The surface discussed here sets a mixed problem. Small and greasy side chains lie beside acids, and arginines border the same patch, so a binder has to offer flat or oily groups in some places and polar or charged ones in others, often only a residue apart. The target is a beta-galactosidase C-terminal domain-containing protein from Planctomycetota, and the chain shown may be only one domain of it. The binder is an antibody Fv, a heavy variable domain paired with a light one. All structures and all verdicts on binding below were computed; none was measured in an experiment.

Target sequence: MIEEGTWAWLEIGESDLFAGPLPESVACSAFANRELYLVLANYGQAPASVETSGKYVPVAEPSAAGATRWDLEARSLRILRRCDV

Starting binder: VH: EVQLQESGPSLVKPSQTLSLTCSVTGDSVTKVSNNWIRKFPGNKLEYMGYILVVGYTEYNPSLKSRISITRDTSKNQYYLQLNSVTTEDTATYYCARGRRVYGLQYWGQGTTLTVSS VL: DVLMTQTPLSLPVSLGDQASISCRSSQSLVYSNGNNYLEWYLQKPGQSPKLLIYKASNRASGVPDRFSGSGSGTDFTLKISRVEAEDLGVYYCFQNYDFPYTFGAGTKLELK

Predicted structure:
């Protein structure tokens, strides 16, 4: 059973999901059911980098190799899924 | 002050299920990841798995089909279940908490489990 | 799995000696943010493990400054500048870089 509501009230950016604090311009939402998803949004005027504590793939590129570093262009958004591999 | 306390049986027969509880005081089980570690005779440590703040779990592949980690936020507790134990599961079991990259700052005292006929 | 190799496995010392413990990982523990996800723990007999060092070189709260960690990538060292009786026990390195997280086999620091 996945607790659908847990993502809504967590301070996700300071959680164990990330290897360190998120850049100030970056916000994250997480959704966990059978899978774990992260939504990373860069609201800033400059590119930002985020490092996750585990490997993810972009939802838009499901066959990509898992990665831990995520570059976000200014005013951009990425949706990531926890990688099985 | 954050404190962790393991509880459960000290003796379990082979093929049975081990169930352990970690009771947490001084902090919420939803603030940081909650971990289970065990120490075998001979002083070898094994990281067993965790439950994240969002409820996501990940288990050591050596245990994946046998292990389950759950929590009860209303009791501020989290749990280890290990199915189909053998004598090779004889160990001292620890619960531990901390943010992943800042280390496991808080540990329970440990509870020793013997698996024997 | 990331293999963690500690040397030596036993380290006899006299009080006041400098002690040095090595830990080598089978793959790099450096993320792109520059952090090395390597920790050191001490376990004394009858006690739970105690965190000494996180991120390879940061002392945990309450850990004396005679403990220092160094290294990066695959090669890490814990040093004790002046061994005291309370420092005796088994030291473990631990990687939290890639799951499953793994410990070294331990180094027993003991009196000659």
């Amino acid at each position: 059973m996945i607790e659908e509501g847990t993502w809504a009230w967590l301070e996700i950016g300071e959680s164990d999901l990330f290897a360190g604090p998120l850049p100030e311009s970056v916000a994250c939402s997480a959704f966990a059911n059978r899978e774990l998803y992260l939504v990373l949004a860069n609201y800033g005027q400059a590119p930002a980098s985020v490092e996750t504590s585990g490997k993810y793939v972009p939802v838009a590129e499901p066959s990509a190799a898992g990665a831990t570093r995520w570059d976000l262009e200014a005013r951009s958004l990425r949706i990531l899924r926890r990688c099985d591999v | 002050e954050v404190q962790l306390q393991e509880s459960g049986p000290s003796l379990v027969k082979p093929s049975q299920t081990l169930s352990l509880t970690c009771s947490v005081t001084g902090d919420s089980v939803t603030k940081v990841s909650n971990n289970w570690i065990r120490k075998f005779p001979g002083n070898k440590l094994e990281y067993m798995g965790y439950i994240l703040v969002v409820g996501y779990t990940e288990y050591n592949p050596s245990l994946k089909s046998r292990i389950s980690i759950t929590r009860d936020t209303s009791k501020n507790q989290y749990y280890l279940q290990l199915n189909s134990v053998t004598t090779e599961d004889t160990a001292t079991y620890y619960c531990a908490r901390g943010r992943r990259v800042y280390g496991l700052q808080y540990w329970g005292q440990g509870t020793t489990l013997t698996v024997s006929s | 799995d990331v293999l963690m190799t500690q040397t030596p496995l036993s380290l006899p010392v006299s009080l006041g000696d400098q002690a040095s413990i090595s830990c080598r990982s089978s793959q790099s523990l450096v993320y792109s943010n520059g952090n090395n996800y390597l920790e050191w723990y001490l376990q004394k007999p009858g006690q739970s493990p105690k965190l000494l060092i996180y991120k390879a070189s940061n002392r945990a709260s309450g850990v004396p400054d005679r403990f220092s960690g160094s290294g990066s990538g695959t090669d890490f060292t814990l040093k004790i500048s002046r061994v005291e009786a309370e420092d005796l026990g088994v030291y473990y390195c631990f990687q939290n870089y890639d799951f499953p997280y793994t410990f070294g086999a331990g180094t027993k620091l003991e009196l000659k």

Residues are numbered sequentially along each chain as shown, not by an antibody scheme. Binder residues carry the prefix H: or L:, and residues without a prefix belong to the target.

In the starting model, the heavy chain covered the loop from Glu14 to Ala19 and reached across to Leu36 and Arg82. The light chain sat over Glu51, Ser53 and Thr68. This was the first incumbent, the design each mutant had to beat.

The first mutant carried H:R99Y, in CDR-H3. As for this substitution, the binder was predicted to end up binding about as well as before, and the incumbent stayed. H:Arg99 had used its side chain to hydrogen-bond to the backbone of Glu14 and Ser15. H:Tyr99 kept the bond to Glu14 and laid its ring against Glu14, Ser15 and Asp16, while the neighbouring H:Arg100 lost a backbone hydrogen bond to Asp16. The gains and losses probably offset each other.

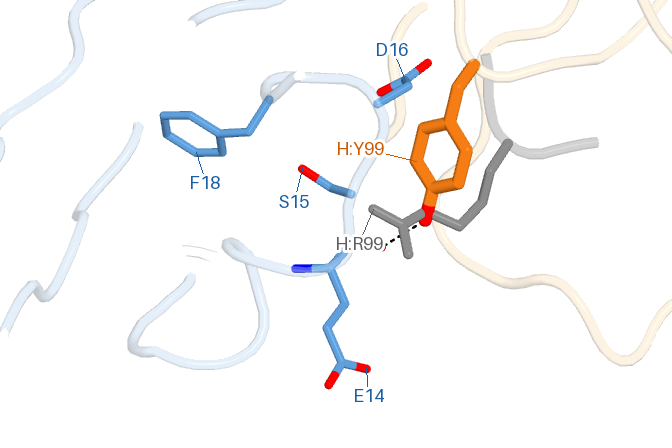
H:R99Y beside the target's Glu14, Ser15, Asp16 and Phe18, with the old side chain gray, the new one orange and the target's residues blue. The close-ups each come from a single predicted structure, whose polar contacts are dashed; the text follows the consensus of the predictions, so the two can differ.

Next came H:Y56S, in CDR-H2. In this binder, the substitution was predicted to reduce binding, so the incumbent stayed. H:Tyr56 had rested its ring on Leu36 and Arg82. The mutant's interface was not modelled reliably enough to describe new contacts, but serine is small and has no ring, so it probably could not cover the same surface.

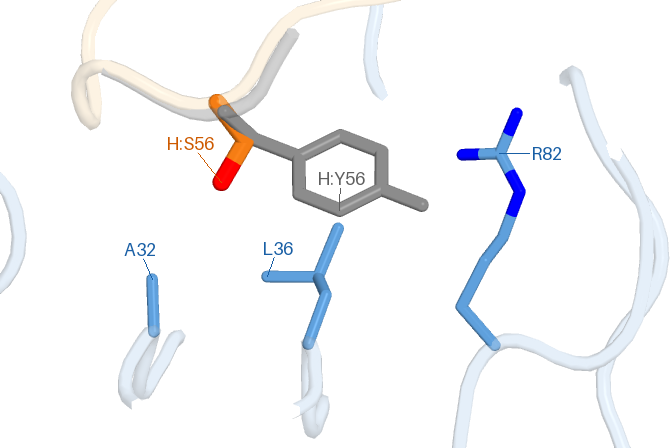
H:Y56S near the target's Ala32, Leu36 and Arg82.

The next mutant combined H:V29I in CDR-H1 with L:D98V and L:Y101N in CDR-L3. Relative to the incumbent, predicted binding persisted essentially unchanged, and the trio was not carried forward. Neither H:29 nor L:101 touched the target consistently before or after. L:Asp98 had grazed Lys55, and L:Val98 grazed Asp84 instead. With contacts this light, a small effect is unsurprising.

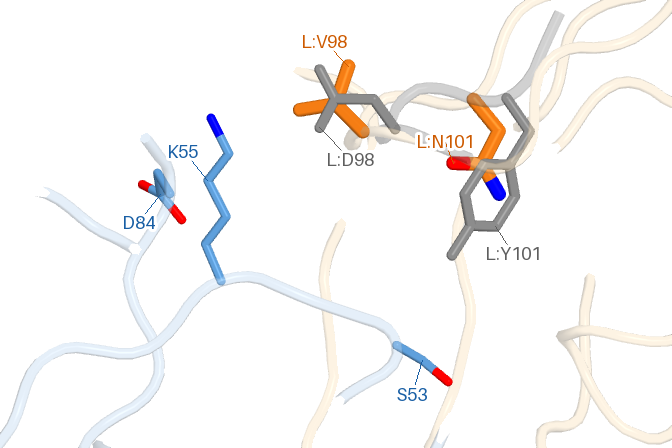
L:D98V and L:Y101N near the target's Ser53, Lys55 and Asp84.

Another triple mutant held H:Y50I and H:L52K in CDR-H2 and L:Y37L in CDR-L1. With these three, the binder was expected to end up binding worse, and the incumbent stayed. H:Leu52 had packed on Leu17, while H:Tyr50 and L:Tyr37 made only slight contact with Arg82 and Ala19. The new interface could not be placed with confidence. A charged lysine is a poor replacement for leucine against Leu17, which may have contributed, but the three effects cannot be separated.

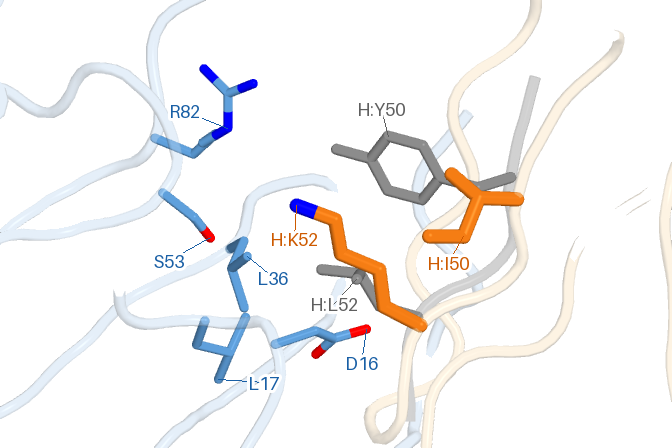
H:L52K and H:Y50I near the target's Asp16, Leu17, Leu36, Ser53 and Arg82.

H:Y56I returned to the tyrosine over Leu36 and Arg82. In this binder, the substitution was predicted to reduce binding, and the incumbent stayed. Again the model gave no dependable new contacts. Isoleucine is greasy, so the loss of oiliness is not the obvious explanation. Together with the serine result, this suggests that the aromatic ring itself was useful.

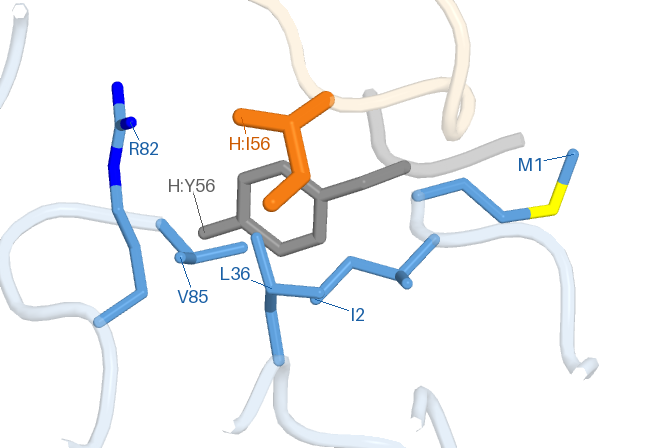
H:Y56I near the target's Met1, Ile2, Leu36, Arg82 and Val85.

The same H:Y56I then appeared with H:V32H in CDR-H1 and H:V53W in CDR-H2. Relative to the incumbent, predicted binding deteriorated, and the trio was dropped. H:Val32 and H:Val53 had only brushed Asp16 and Ser15, and the mutant's own contacts could not be trusted. Since H:Y56I was already predicted to be harmful alone, it may account for much of the loss; what the other two did remains unknown.

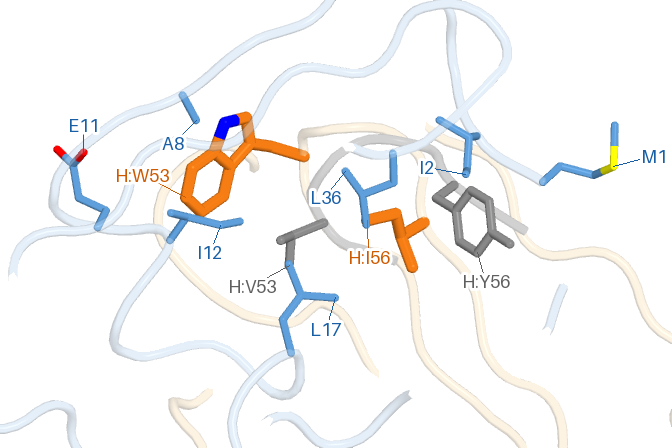
H:Y56I and H:V53W near the target's Met1, Ile2, Ala8, Glu11, Ile12, Leu17 and Leu36.

H:V101E placed an acid in CDR-H3. As for this substitution, the binder was predicted to end up binding far better, and the mutant became the new incumbent. Both H:Val101 and H:Glu101 packed on Ala19, so the direct contact does not explain the size of the change. The whole pose shifted, however: the side chain of H:Arg100 gained a hydrogen bond to Ser53, and that of L:Tyr31 gained bonds to the backbone of Thr52 and Gly54. The benefit may have come through this rearrangement.

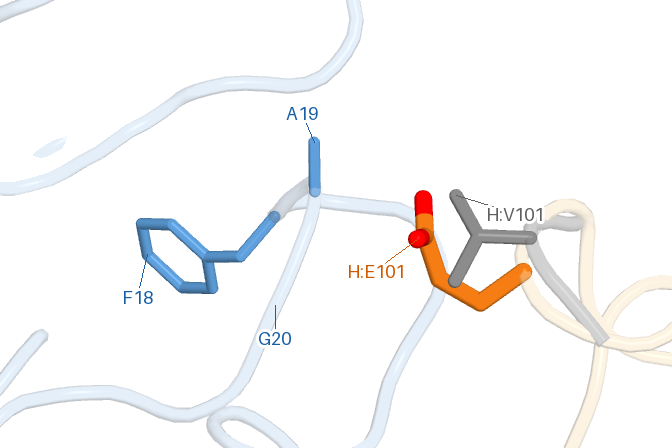
H:V101E near the target's Phe18, Ala19 and Gly20.

On that background, L:F99Y was made in CDR-L3. In this binder, the substitution was not predicted to alter binding, so the incumbent stayed. L:Phe99 had lightly touched Val85, whereas L:Tyr99 packed on it, and H:Glu58 also came to rest there. Both side chains are aromatic and similar in size, which probably explains the small difference.

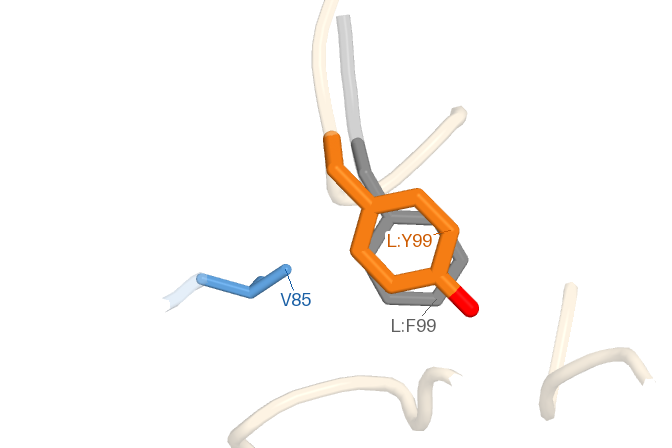
L:F99Y beside the target's Val85.

L:Y31R changed CDR-L1. Relative to the incumbent, predicted binding deteriorated sharply, and the mutant was rejected. L:Tyr31 had packed on Ala19 and Thr68 while its side chain hydrogen-bonded to the backbone of Thr52 and Gly54. L:Arg31 kept contact with Thr68 and bonded to the backbone of Ser53, but lost Ala19. Hydrogen bonding therefore survived in part; the missing aromatic ring is the likelier cause.

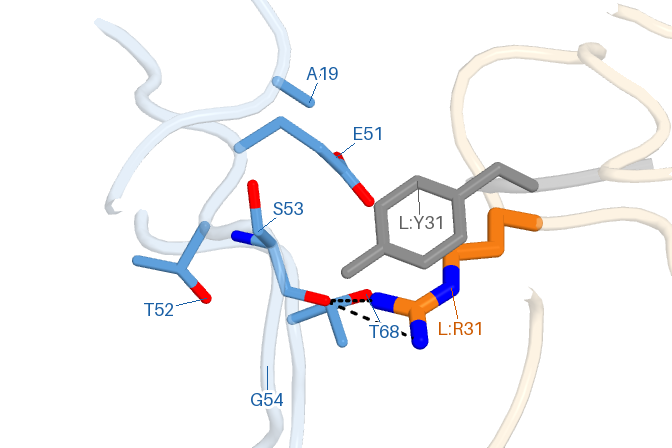
L:Y31R near the target's Ala19, Glu51, Thr52, Ser53, Gly54 and Thr68.

H:R100E reversed a charge in CDR-H3. With it, the binder was expected to end up binding worse, and the incumbent stayed. H:Arg100 had bonded to Asp16 through its backbone and to Ser53 through its side chain. In a shifted pose, H:Glu100 packed on Ser53 and formed a salt bridge with Arg82, but H:Glu58 lost its own bridge to that arginine and L:Tyr31 no longer packed on Ala19. The new bridge thus seems to have replaced an old one rather than added to it.

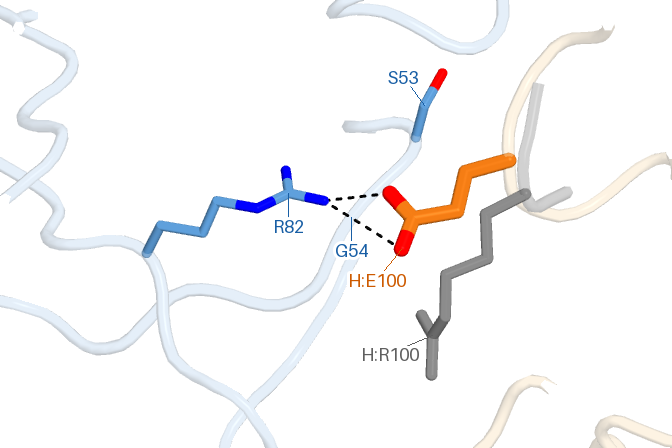
H:R100E near the target's Ser53, Gly54 and Arg82, with the old binder laid onto the new pose.

H:E58M removed the acid facing Arg82 in CDR-H2. In this binder, the substitution was not predicted to alter binding, and the incumbent stayed. The salt bridge between H:Glu58 and Arg82 disappeared, leaving H:Met58 in slight contact with Arg82 and Asp84, while H:Tyr56 gained packing on Glu35. The bridge was apparently dispensable here, or its loss was offset nearby.

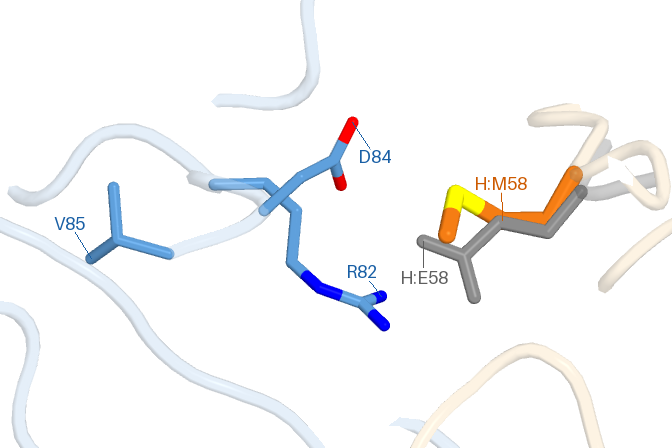
H:E58M near the target's Arg82, Asp84 and Val85.

H:Y50H replaced a large ring in CDR-H2 with a smaller one. Relative to the incumbent, predicted binding improved, and the mutant became the new incumbent. This happened although H:Tyr50 had hydrogen-bonded to Arg82 and H:His50 made no consistent contact. H:Arg99 also lost its bond to the backbone of Ser15. In exchange, H:Tyr56 packed on Glu35 and H:Glu58 on Val85. Perhaps the smaller side chain let these neighbours settle better, though the contacts alone do not prove it.

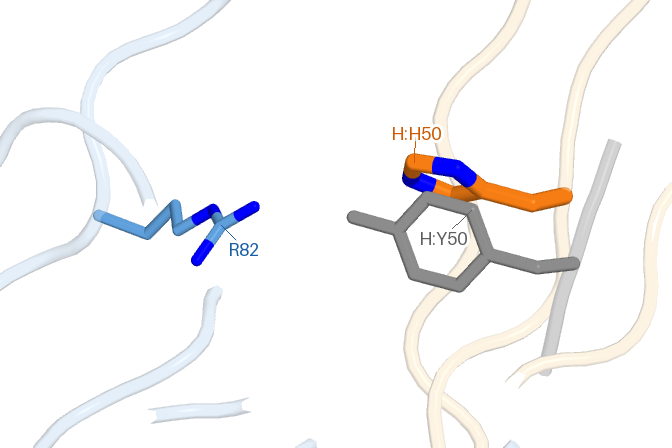
H:Y50H near the target's Arg82.

The next mutant joined H:S33A in CDR-H1 to L:Y31R and L:N33G in CDR-L1. With these three, the binder was predicted to end up binding far worse, and the incumbent stayed. H:Ser33 gave up a side-chain hydrogen bond to Asp16. L:Arg31 merely skimmed Glu51, where L:Tyr31 had packed on Ala19, Thr52 and Thr68. L:Asn33 had bonded to the backbone of Ala19 and packed on Glu51, and L:Gly33 did neither. L:Y31R had already been predicted to be very costly alone, so it probably contributed; the shares of the other two are unresolved.

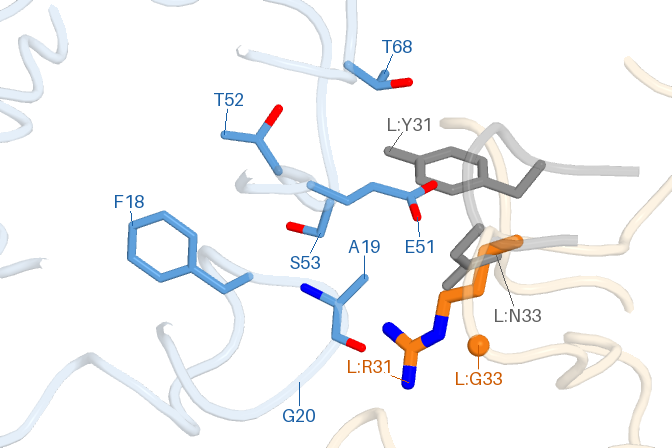
L:Y31R and L:N33G near the target's Phe18, Ala19, Gly20, Glu51, Thr52, Ser53 and Thr68.

Then H:V53Y and H:T57A in CDR-H2 were combined with H:R100Q in CDR-H3. In this binder, the trio was predicted to boost binding, and all three substitutions were carried forward. H:Tyr53 made a hydrogen bond to Asp16 through its backbone, whereas H:Val53 had packed on Ser15. H:Gln100 retained the side-chain bond to Ser53 and the packing there, but not the backbone bond to Asp16. Position H:57 made no consistent contact either way. Elsewhere, H:Lys31 gained contacts with Glu11, Ser15 and Asp16, while L:Tyr31 lost its contacts with Thr52. Opposite charges may favor the lysine's new place beside Glu11, but no single substitution can claim the gain.

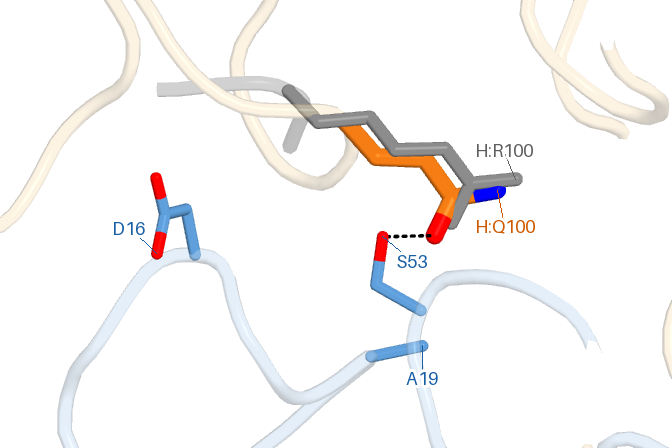
H:R100Q near the target's Asp16, Ala19 and Ser53.

L:F99I revisited the residue over Val85. Relative to the incumbent, predicted binding persisted unchanged, and the mutant was set aside. L:Phe99 and L:Ile99 both packed on Val85. Greasy contact seems to be enough here, with no special need for a ring.

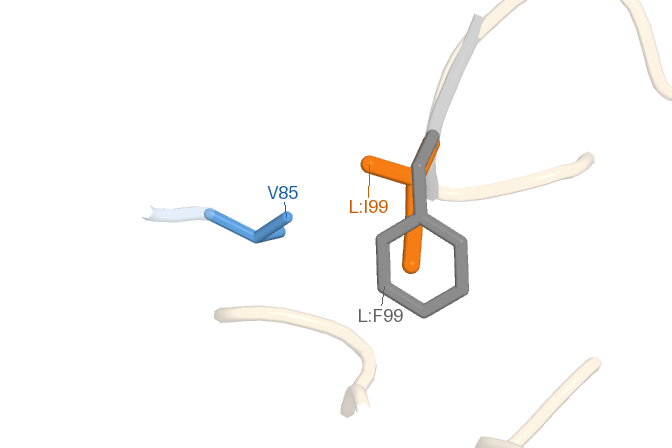
L:F99I beside the target's Val85.

L:Y31F removed only the hydroxyl group from the CDR-L1 tyrosine. With it, the binder was expected to end up binding about as well as before, and the incumbent stayed. L:Phe31 still packed on Ala19 and Thr68, but lost the side-chain bond to the backbone of Gly54 and the packing on Glu51. H:Val54 gained contact with Ala32, and L:Tyr37 bonded to the backbone of Ala19. Set against the arginine result, this suggests that the ring mattered more than the hydroxyl.

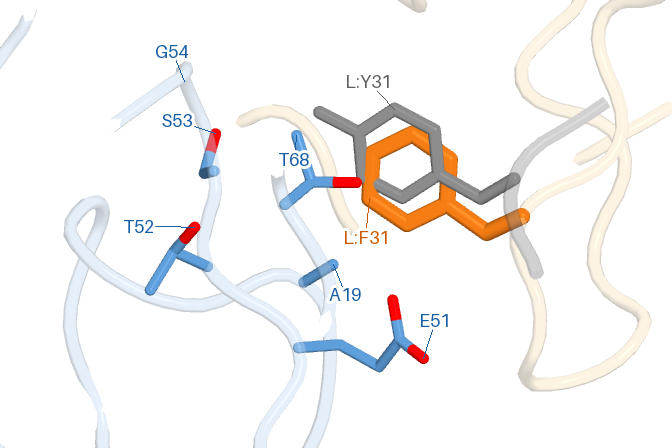
L:Y31F near the target's Ala19, Glu51, Thr52, Ser53, Gly54 and Thr68.

H:L52F enlarged a greasy residue in CDR-H2. In this binder, the substitution was not predicted to alter binding, and the incumbent stayed. H:Leu52 had packed on Asp16; H:Phe52 reached Asp16, Leu17 and Arg82, while H:Val54 lost its contact with Leu36. The larger side chain may simply have traded one greasy contact for others.

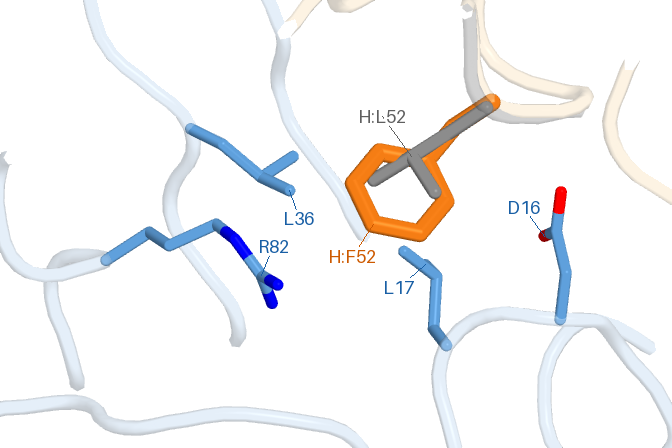
H:L52F near the target's Asp16, Leu17, Leu36 and Arg82.

Another mutant combined H:Y56R in CDR-H2, L:Y31R in CDR-L1 and L:F99K in CDR-L3. Relative to the incumbent, predicted binding deteriorated sharply, and the trio was rejected. H:Arg56 still packed on Leu36 and Arg82 and bonded to the backbone of Arg34, but its positive charge lay close to that of Arg82. L:Lys99 brought a second positive charge near Arg82 and lost the packing on Val85. L:Arg31 kept only Thr68. Charge repulsion and the loss of aromatic rings probably both contributed, in proportions that cannot be separated.

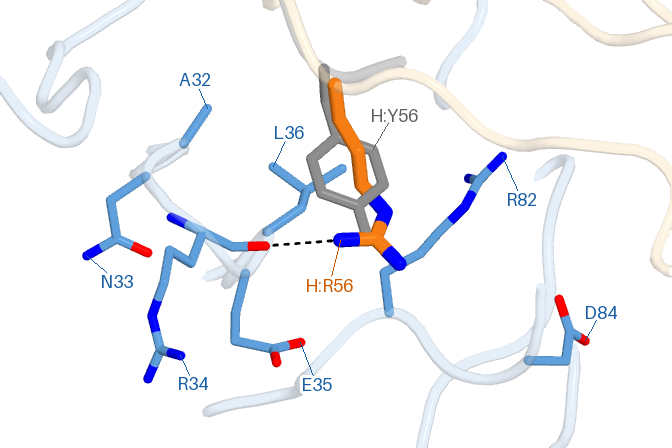
H:Y56R near the target's Ala32, Asn33, Arg34, Glu35, Leu36, Arg82 and Asp84.

The best design overall was therefore the incumbent carrying H:V101E, H:Y50H, H:V53Y, H:T57A and H:R100Q. It was predicted to bind far better than the starting binder.

Best design: VH: EVQLQESGPSLVKPSQTLSLTCSVTGDSVTKVSNNWIRKFPGNKLEYMGHILYVGYAEYNPSLKSRISITRDTSKNQYYLQLNSVTTEDTATYYCARGRQEYGLQYWGQGTTLTVSS VL: DVLMTQTPLSLPVSLGDQASISCRSSQSLVYSNGNNYLEWYLQKPGQSPKLLIYKASNRASGVPDRFSGSGSGTDFTLKISRVEAEDLGVYYCFQNYDFPYTFGAGTKLELK

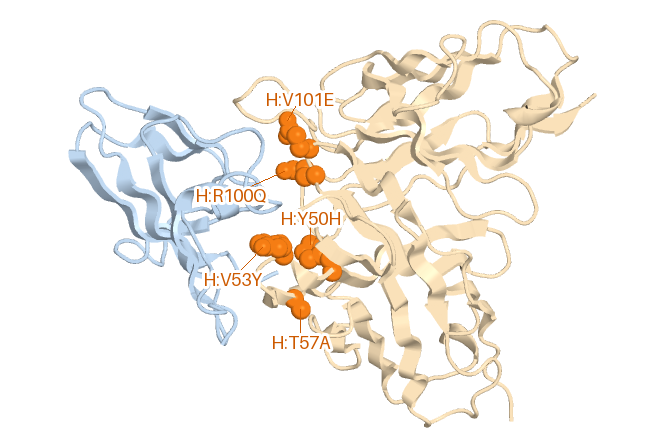
The whole final complex, with the target pale blue, the binder pale orange and the side chains that differ from the start shown as orange spheres.

The predictions favor a binder that keeps an aromatic ring at two positions. At H:56, tyrosine covers Glu35, Leu36 and Arg82, and neither serine nor isoleucine replaced it. At L:31, a ring should lie over Ala19 and Thr68; tyrosine and phenylalanine were equivalent, while arginine was very costly. L:99 wants a greasy side chain against Val85, whether phenylalanine, tyrosine or isoleucine. H:52 accepts leucine or phenylalanine. Lysine at either of those positions appeared only in losing combinations, so it is best avoided, with some doubt.

Polar groups have their own places. Glutamate at H:101 gave the clearest gain, though its contacts do not fully explain why. Histidine was favored over tyrosine at H:50. At H:100, glutamate was unfavorable, while glutamine arrived within a successful trio and kept the bond to Ser53. H:Ser33 bonds to Asp16, and L:Ser32 and L:Asn33 meet Glu51, so these are sensible to keep, although none was tested alone. The salt bridge from H:Glu58 to Arg82 looks optional. Above all, added positive charge near Arg82 is a risk, and a new hydrogen bond or salt bridge should not be bought with the loss of a well-placed ring.